Designing a small binder against TctD, one problem at a time

Target sequence: MPYDTFLFRSAARPGNVVLDCASRSADVGGVAIDATPREINLLEVLLRRAGHVVAKPALENTLYAMDAEVTPNALEAAVSRLRKRLTAAGADVQVRTVHGVGYALFAPSVSGE
Starting binder sequence: SPAEEEEYGDNEVPPSERVRLFMHDFQRFYEALGRDRQEARLALEAMMEYFKAMSPKQRKELVRKVRAFLARQ

This is the structural model for those sequences.
């Protein structure tokens, strides 16, 4: 699938993060990451809108809509865990927090031009 | 500004980017409307959250940018 490659700078860069929707597995640069089903679901939502924020209510609806016992910090915890896995695996994209808005999968920031 | 963004870590988008990111999703919404209902809804939801997070100064800048975008259509 084509990715949205709009970055804050004009560089276009496909990520080294791959999600296999059939097997529900992810790898970074060909190396599988040990992600839970919830973390895989989060990654999928962010990848489908790579380069654009997914608002917190939309993420909660997608990931937790039918869960009667969702804790107040469930999404924040899942983001924190996914972020750690991507960093440890050497991903060239990262989950960014857009404070007061939601989360996005963006390329790393570069020095201003 | 660096001073206003000292509280934001490496994984956070600076508040100074809110207007740009709103316009990024506004263009996505404009393109998706009438074609991809789910994408239009996600883009609009992002725009609403960006707007809620904006300062009054940012909202004034936003009005100018939306007006310019519409003039190009």
């Amino acid at each position: 699938m084509p990715y949205d490659t709009f970055l804050f700078r004009s560089a276009a860069r496909p990520g080294n993060v791959v999600l296999d929707c059939a097997s529900r597995s992810a790898d970074v640069g060909g190396v599988a990451i040990d992600a839970t089903p919830r973390e895989i679901n989060l990654l999928e939502v962010l990848l489908r809108r790579a380069g654009h924020v997914v608002a917190k209510p939309a993420l909660e609806n997608t990931l937790y809509a039918m869960d009667a016992e969702v804790t107040p910090n469930a999404l924040e915890a899942a983001v924190s865990r996914l972020r750690k896995r991507l960093t440890a695996a050497g991903a060239d994209v990262q989950v960014r927090t857009v404070h007061g808005v939601g989360y996005a999968l963006f390329a790393p920031s570069v020095s201003g031009e | 500004s660096p001073a206003e963004e000292e509280e934001y870590g490496d994984n956070e988008v600076p508040p100074s980017e809110r207007v740009r990111l709103f316009m990024h999703d506004f263009q996505r919404f404009y393109e998706a409307l009438g074609r991809d209902r789910q994408e239009a809804r996600l883009a609009l939801e992002a725009m609403m959250e960006y707007f809620k997070a904006m300062s009054p100064k940012q909202r004034k800048e936003l009005v100018r940018k939306v007006r310019a975008f519409l003039a190009r259509q």

The target is TctD, a transcriptional regulator of tricarboxylate transport from Marinobacter antarcticus; the sequence shown may be only one domain of it. The binder is a 73-residue miniprotein. Structures and outcomes here are all computed, none measured: a calculation judges whether each change raises, lowers or preserves binding, and whether any design really binds is unknown.

The site combines two kinds of surface. One is a strand region, with the target's Arg96, Thr97, Val98, Val101 and Phe106. The other is helix and loop, with the target's Arg49, Gly51, His52, Val53 and Ala55. In the starting model, the binder's loop residues Asn11, Glu12 and Val13 lie along the strands, and Asn11 also reaches the target's Arg83. The binder's first helix brings His24, Asp25 and Arg28 to Arg49 and His52. Its second helix places Glu39 and Leu42 at Arg49, Glu45 at Ala55, and Glu49 and Tyr50 near Val101. Each design below is compared with the running best, which at first is the starting binder.

1. Problem: There is budget only for variants that improve binding. Does Glu17 to Met, in the binder's first helix, qualify? Solution: It doesn't; predicted binding goes down by a large margin, and the running best stays. Glu17 has no lasting contact with the target, and with Met17 the model no longer settles on a reliable placement for the binder. The substitution swaps a charged side chain for a nonpolar one, but the contacts don't explain so large a loss.

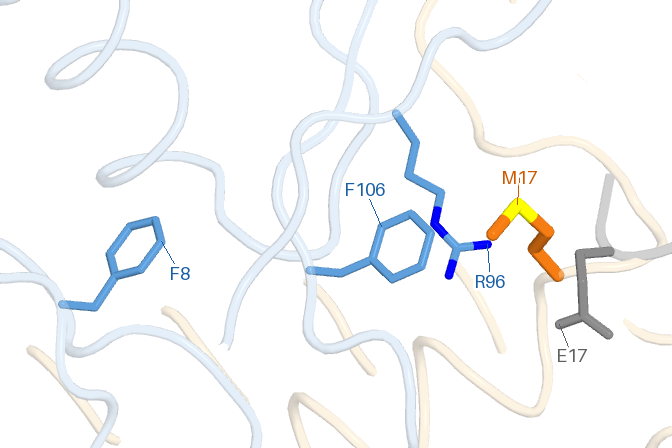
Glu17 to Met, with the old side chain in gray, the new one in orange and the target's Phe8, Arg96 and Phe106 in blue. Only one of the repeated predictions is pictured each time, with dashes for its possible hydrogen bonds; some don't hold up in repeat predictions, and the text doesn't count them.

2. Problem: Is binding tighter or looser after Glu17 to Asp, which keeps the negative charge but shortens the side chain? Solution: Looser, and by a wide margin in the prediction; the running best is unchanged. Again the original residue has no lasting contact to lose, and again the docked arrangement becomes uncertain. Keeping the charge is not enough here, and the contacts offer no reason.

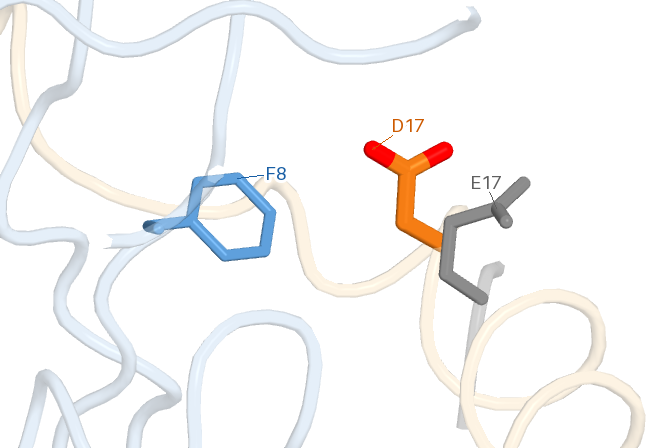
Glu17 to Asp, shown near the target's Phe8.

3. Problem: How would Ala53 to Val, in the second helix, together with Lys57 to Arg, in the third, change the binder's engagement with the target? Solution: The pair is predicted to strengthen engagement greatly, and it becomes the running best. Ala53 only grazes the target's His99 and Val101, whereas Val53 rests against Gly100. Residue 57 has no lasting contact either way. The larger nonpolar side chain at 53 may fill space better, though the two substitutions are not tested apart.

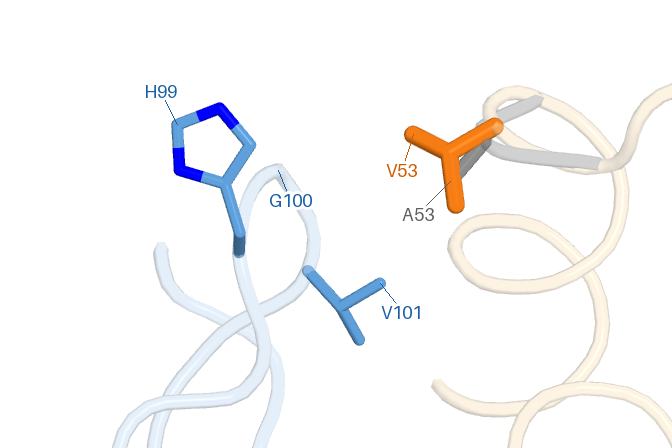
Ala53 to Val, with the target's His99, Gly100 and Val101.

4. Problem: Does combining Asp10 to Asn, Val13 to Ile and Glu39 to Leu cost us anything in binding to the target? Solution: Yes, much of the predicted binding is lost, and the running best stays. Before the change, Asp10's backbone hydrogen-bonds to the target's Arg96, Val13 lies against Arg96, Val98 and Phe106 while pairing backbone to backbone with Thr97, and Glu39 forms a salt bridge with Arg49. The new model gives no dependable placement for any of the three. Leu39 cannot replace the lost charge, which may contribute, but the trio hides each one's share.

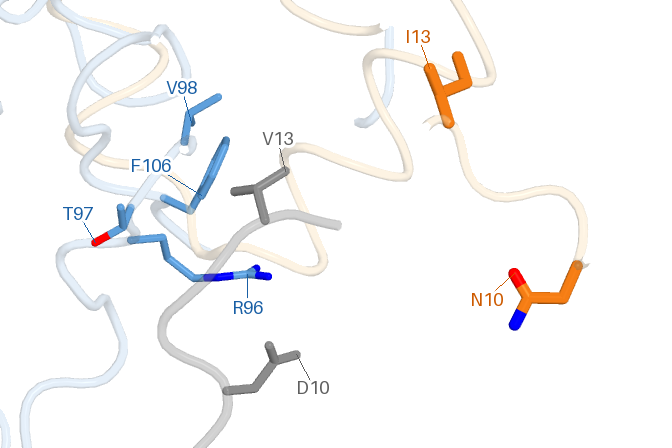
Asp10 to Asn and Val13 to Ile, laid onto the earlier design's pose, with the target's Arg96, Thr97, Val98 and Phe106.

5. Problem: Only variants with improved binding are worth paying for. Does Asp25 to Asn with Glu39 to Thr qualify? Solution: It doesn't; predicted binding drops far below the running best, which is kept. Asp25 and Glu39 both form salt bridges with the target's Arg49, and Asp25 also hydrogen-bonds to His52 and lies against it. With both replaced, the modelled complex loses its definition. A likely reason is that Arg49 is left without either acidic partner, though the pair cannot say which matters more.

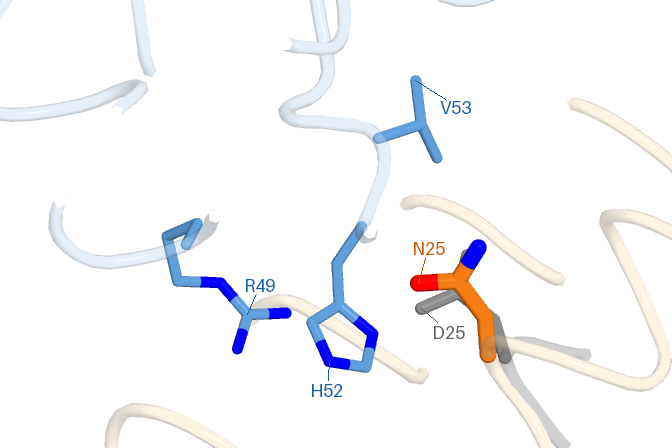
Asp25 to Asn, with the target's Arg49, His52 and Val53.

6. Problem: Is binding tighter or looser after Asp10 to Pro, Asn11 to Gly and Arg28 to Ser, made together? Solution: Looser, with a large predicted loss, so the running best stands. Pro10 lacks the backbone hydrogen bond that Asp10 makes to the target's Arg96. Gly11 keeps the backbone pairing with Thr97 but no longer covers Arg83. Ser28 still hydrogen-bonds to His52 but does not lie against it as Arg28 does. The smaller side chains at 11 and 28 probably leave less contact surface; no single substitution can be blamed.

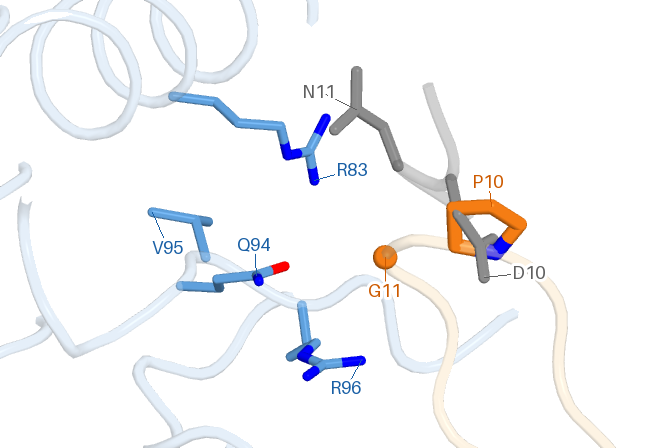
Asp10 to Pro and Asn11 to Gly, with the target's Arg83, Gln94, Val95 and Arg96.

7. Problem: How would Arg28 to Tyr, in the first helix, with Glu45 to Arg, in the second, change engagement with the target? Solution: It is predicted to weaken engagement severely, and the running best remains. Arg28 sits near the target's like-charged Arg49, but it also hydrogen-bonds to His52 and rests on it. Tyr28 keeps the resting contact and loses the hydrogen bond. Arg45 trades Glu45's light touch on Ala55 and Ala58 for contact with Pro57. The lost polar contact at His52 may matter more than the aromatic ring gained, but the pair leaves this open.

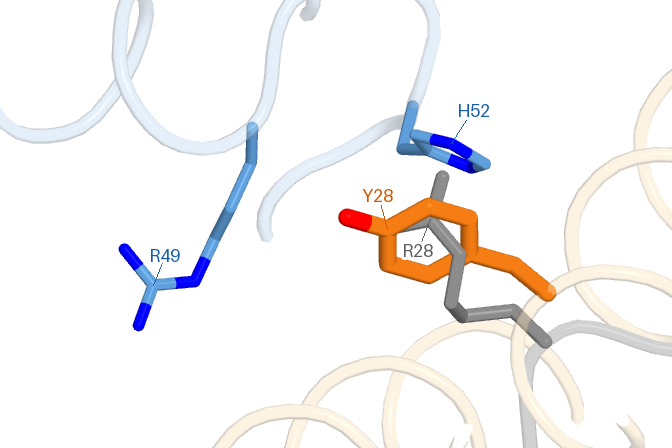
Arg28 to Tyr, with the target's Arg49 and His52.

8. Problem: Does the combination of Asn11 to Ala, Pro14 to Arg and Val53 to Pro cost us anything in binding? Solution: Yes, the predicted loss is large, and the running best carries on. Asn11 lies against the target's Arg83 and pairs with Thr97 through its backbone, Pro14 lightly meets Arg96, and Val53 rests against Gly100. None of these contacts can be relied on in the new model. Ala11 is smaller and nonpolar, so it may cover Arg83 less well, but the three effects remain tangled.

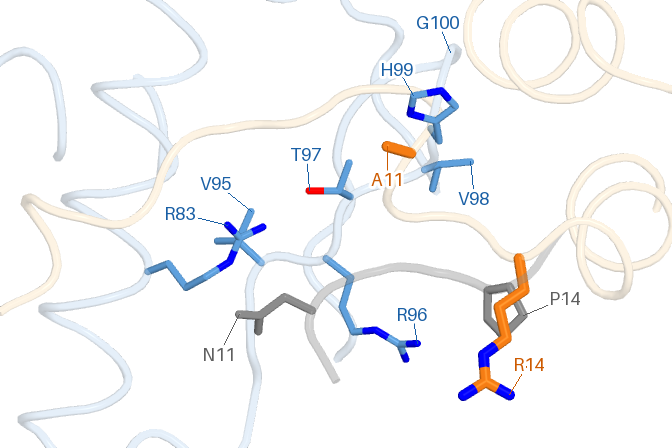
Asn11 to Ala and Pro14 to Arg, laid onto the earlier design's pose, with target residues including Arg83, Arg96 and Thr97.

9. Problem: The budget covers improvements only. Do Ala46 to Phe and Glu49 to Lys, both in the second helix, qualify together? Solution: They don't; predicted binding falls steeply and the running best is retained. Ala46 has slight contact with the target's Arg49 and Val53, while Glu49 lies against Val101. After the change, the position of the binder on the target is no longer clear. Phe is much larger than Ala and may crowd a close-fitting spot, though Lys49 could equally be responsible.

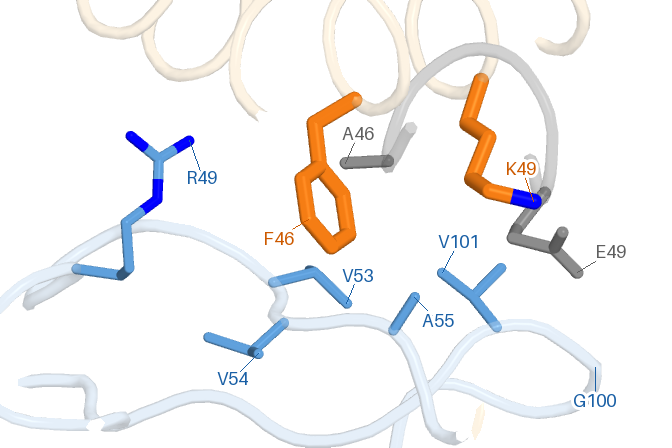
Ala46 to Phe and Glu49 to Lys, with target residues including Arg49, Val53 and Val101.

10. Problem: Is binding tighter or looser after Asn11 to Gly alone, in the loop along the strands? Solution: Much looser, by prediction, and the running best is unchanged. Asn11 covers the target's Arg83 and pairs backbone to backbone with Thr97; with Gly11 the model finds no trustworthy arrangement. Because nothing else changes, the loss belongs to this substitution. Gly has no side chain to set against Arg83, which is the likeliest reason.

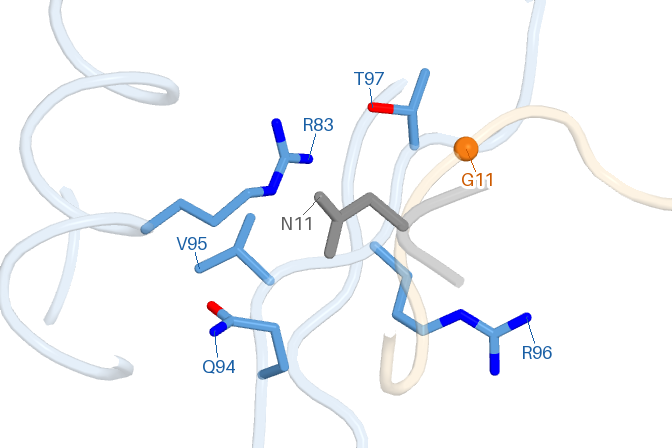
Asn11 to Gly, laid onto the earlier design's pose, with target residues including Arg83, Arg96 and Thr97.

11. Problem: How would Asp10 to Glu, one position earlier in the same loop, change engagement with the target? Solution: It leaves predicted engagement about the same, so the running best is not replaced. The backbone of residue 10 hydrogen-bonds to the target's Arg96 before and after. The charge is also the same, and the slightly longer side chain appears to add nothing.

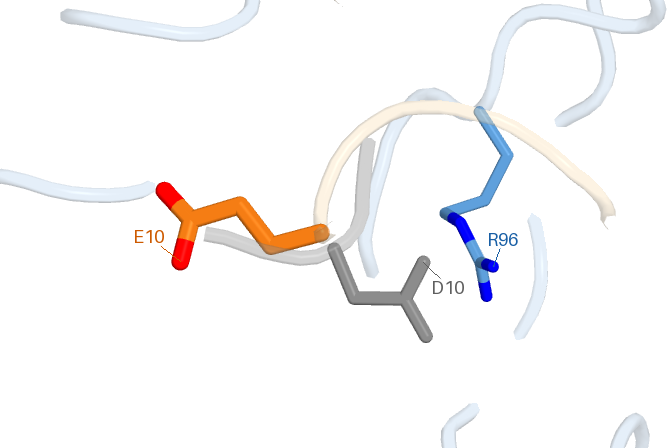
Asp10 to Glu, with the target's Arg96.

12. Problem: Does Glu12 to Gln, in the loop, with Leu42 to Asn, in the second helix, cost us anything in binding? Solution: Yes, a great deal of predicted binding is lost, and the running best stays. Glu12's backbone hydrogen-bonds to the target's Arg96, and Leu42 lies against Arg49. Neither contact survives in a model that can be trusted. Asn42 is smaller and more polar than Leu, so it may cover Arg49 less well, but Gln12 is not cleared either.

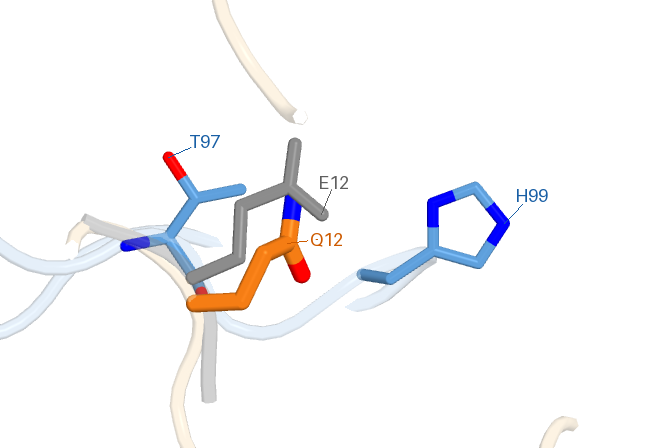
Glu12 to Gln, with the target's Thr97 and His99.

13. Problem: Would Glu49 to Ala, in the second helix, earn a place in a budget reserved for better binders? Solution: It qualifies; predicted binding goes up, and this design becomes the running best. Both Glu49 and Ala49 rest against the target's Val101, so the contact itself persists. The probable gain is that a charged side chain no longer sits beside a nonpolar one.

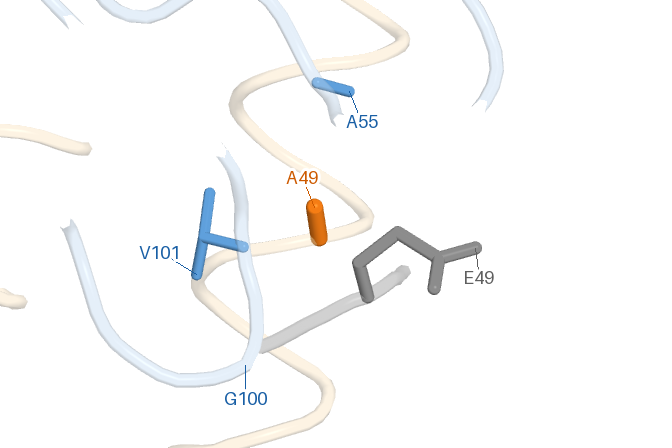
Glu49 to Ala, with the target's Ala55, Gly100 and Val101.

14. Problem: Is binding tighter or looser after Asp10 to Pro, Asn11 to Gly and His24 to Ile, made together? Solution: Far looser in the prediction, and the running best holds its place. Pro10 and Gly11 keep only faint contact with the target's Arg96 and Thr97, and cover of Arg83 is gone. Ile24 still rests on His52 but loses His24's hydrogen bonds to that residue and to the backbone of Gly51, as a nonpolar side chain must. Glu12 gains contact with Thr97, while Glu39 loses its salt bridge with Arg49. Gly11 alone is already predicted to be harmful, so the shares of Pro10 and Ile24 stay unknown.

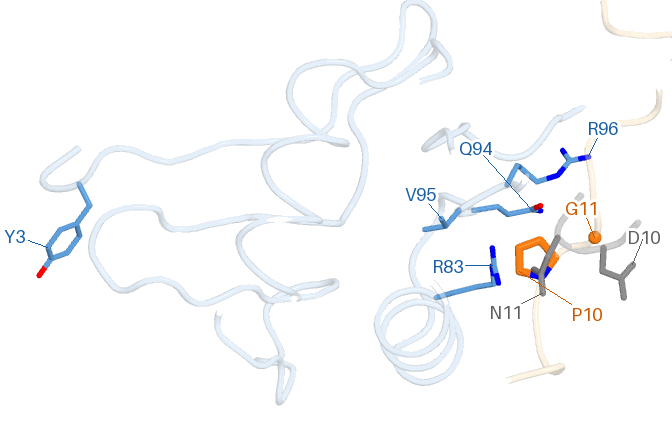
Asp10 to Pro and Asn11 to Gly, with target residues including Arg83, Val95 and Arg96.

15. Problem: How would Asp25 to Asn, Ala43 to Asn and Tyr50 to Leu, spread over the first two helices, change engagement with the target? Solution: Together they are predicted to strengthen it, and they form the new running best. Asn25 gives up the salt bridge with the target's Arg49, but it lies against His52 and Val53 and hydrogen-bonds to Val53's backbone. Asn43 shifts a light touch from Arg49 to His52. Leu50 keeps Val53 and Val101 but leaves Val98. Nearby, Leu21 gains Val53, Asn11's backbone gains a hydrogen bond to Arg83, and Arg28 turns from His52 to the backbone of Arg48; His24 loses its contacts with His52. Leu50 may suit its valine neighbors by being wholly nonpolar, but the credit is shared.

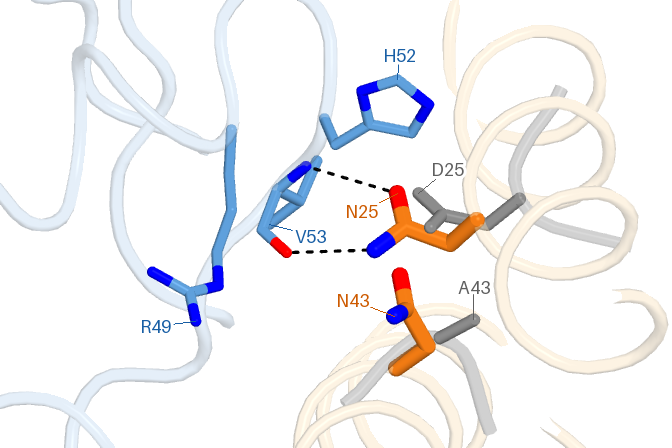
Asp25 to Asn and Ala43 to Asn, with the target's Arg49, His52 and Val53.

16. Problem: Does Glu45 to Tyr with Leu50 to His, both in the second helix, cost us anything in binding? Solution: Yes, some predicted binding is lost, and the running best stays. Tyr45 touches only the target's Ala55, where Glu45 also reaches Ala58. His50 still meets Val53 and Val101, but Asn25 loses its contact with His52 and Val53. His is more polar than Leu, a likely poorer match for the valines, though Tyr45 may share the blame.

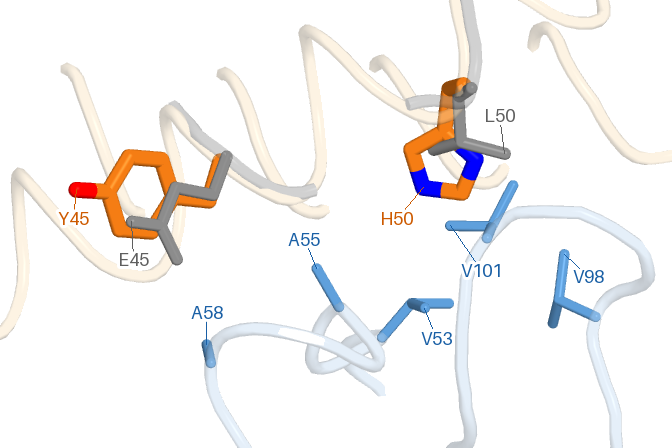
Glu45 to Tyr and Leu50 to His, with target residues including Val53, Ala55 and Val101.

The overall best is the design from the fifteenth problem, predicted to be far better than the start. It carries Asp25 to Asn, Ala43 to Asn, Glu49 to Ala, Tyr50 to Leu, Ala53 to Val and Lys57 to Arg.

Final binder sequence: SPAEEEEYGDNEVPPSERVRLFMHNFQRFYEALGRDRQEARLNLEAMMALFKVMSPRQRKELVRKVRAFLARQ

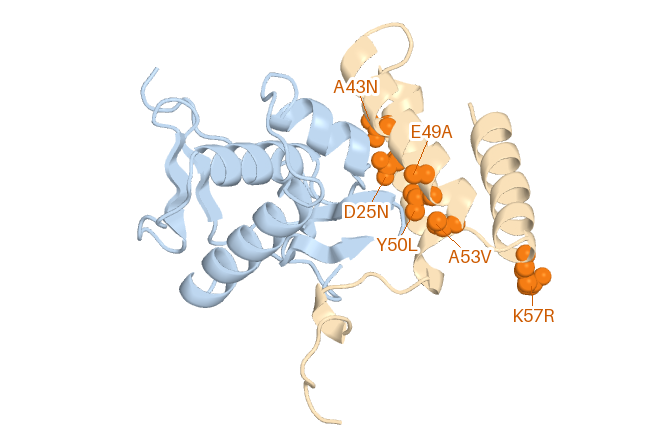
The whole final complex, with the target in pale blue, the binder in pale orange and the side chains that differ from the start as orange spheres.

What does this target want from a binder? Along its strands, the predictions favor a loop that keeps its backbone hydrogen bonds. Asn11 is the clearest case: it also covers the target's Arg83, and Gly alone in its place is heavily penalized. Position 10 accepts Asp or Glu, while Pro appears only in failed combinations. Val13, set against Arg96, Val98 and Phe106, is best left alone, since its one replacement fails in company.

Around the target's Arg49 and His52, the predictions favor polar and charged side chains. Glu39 offers Arg49 an acidic partner, and both designs that replace it fail, though never by that change alone. Asn25 does well when Glu39 is kept and poorly when Glu39 is lost too. His24 and Arg28 make hydrogen bonds here, and every replacement tried sits in a failed group.

Facing the target's Val53, Gly100 and Val101, the second helix is best served by modest nonpolar side chains: Ala49, on its own evidence, and Leu50 and Val53, on shared evidence. Charge at 49 and a polar ring at 50 look unhelpful, and bulk at 46 is suspect. Glu17 should stay, because both substitutions there fail badly for reasons the contacts do not reveal.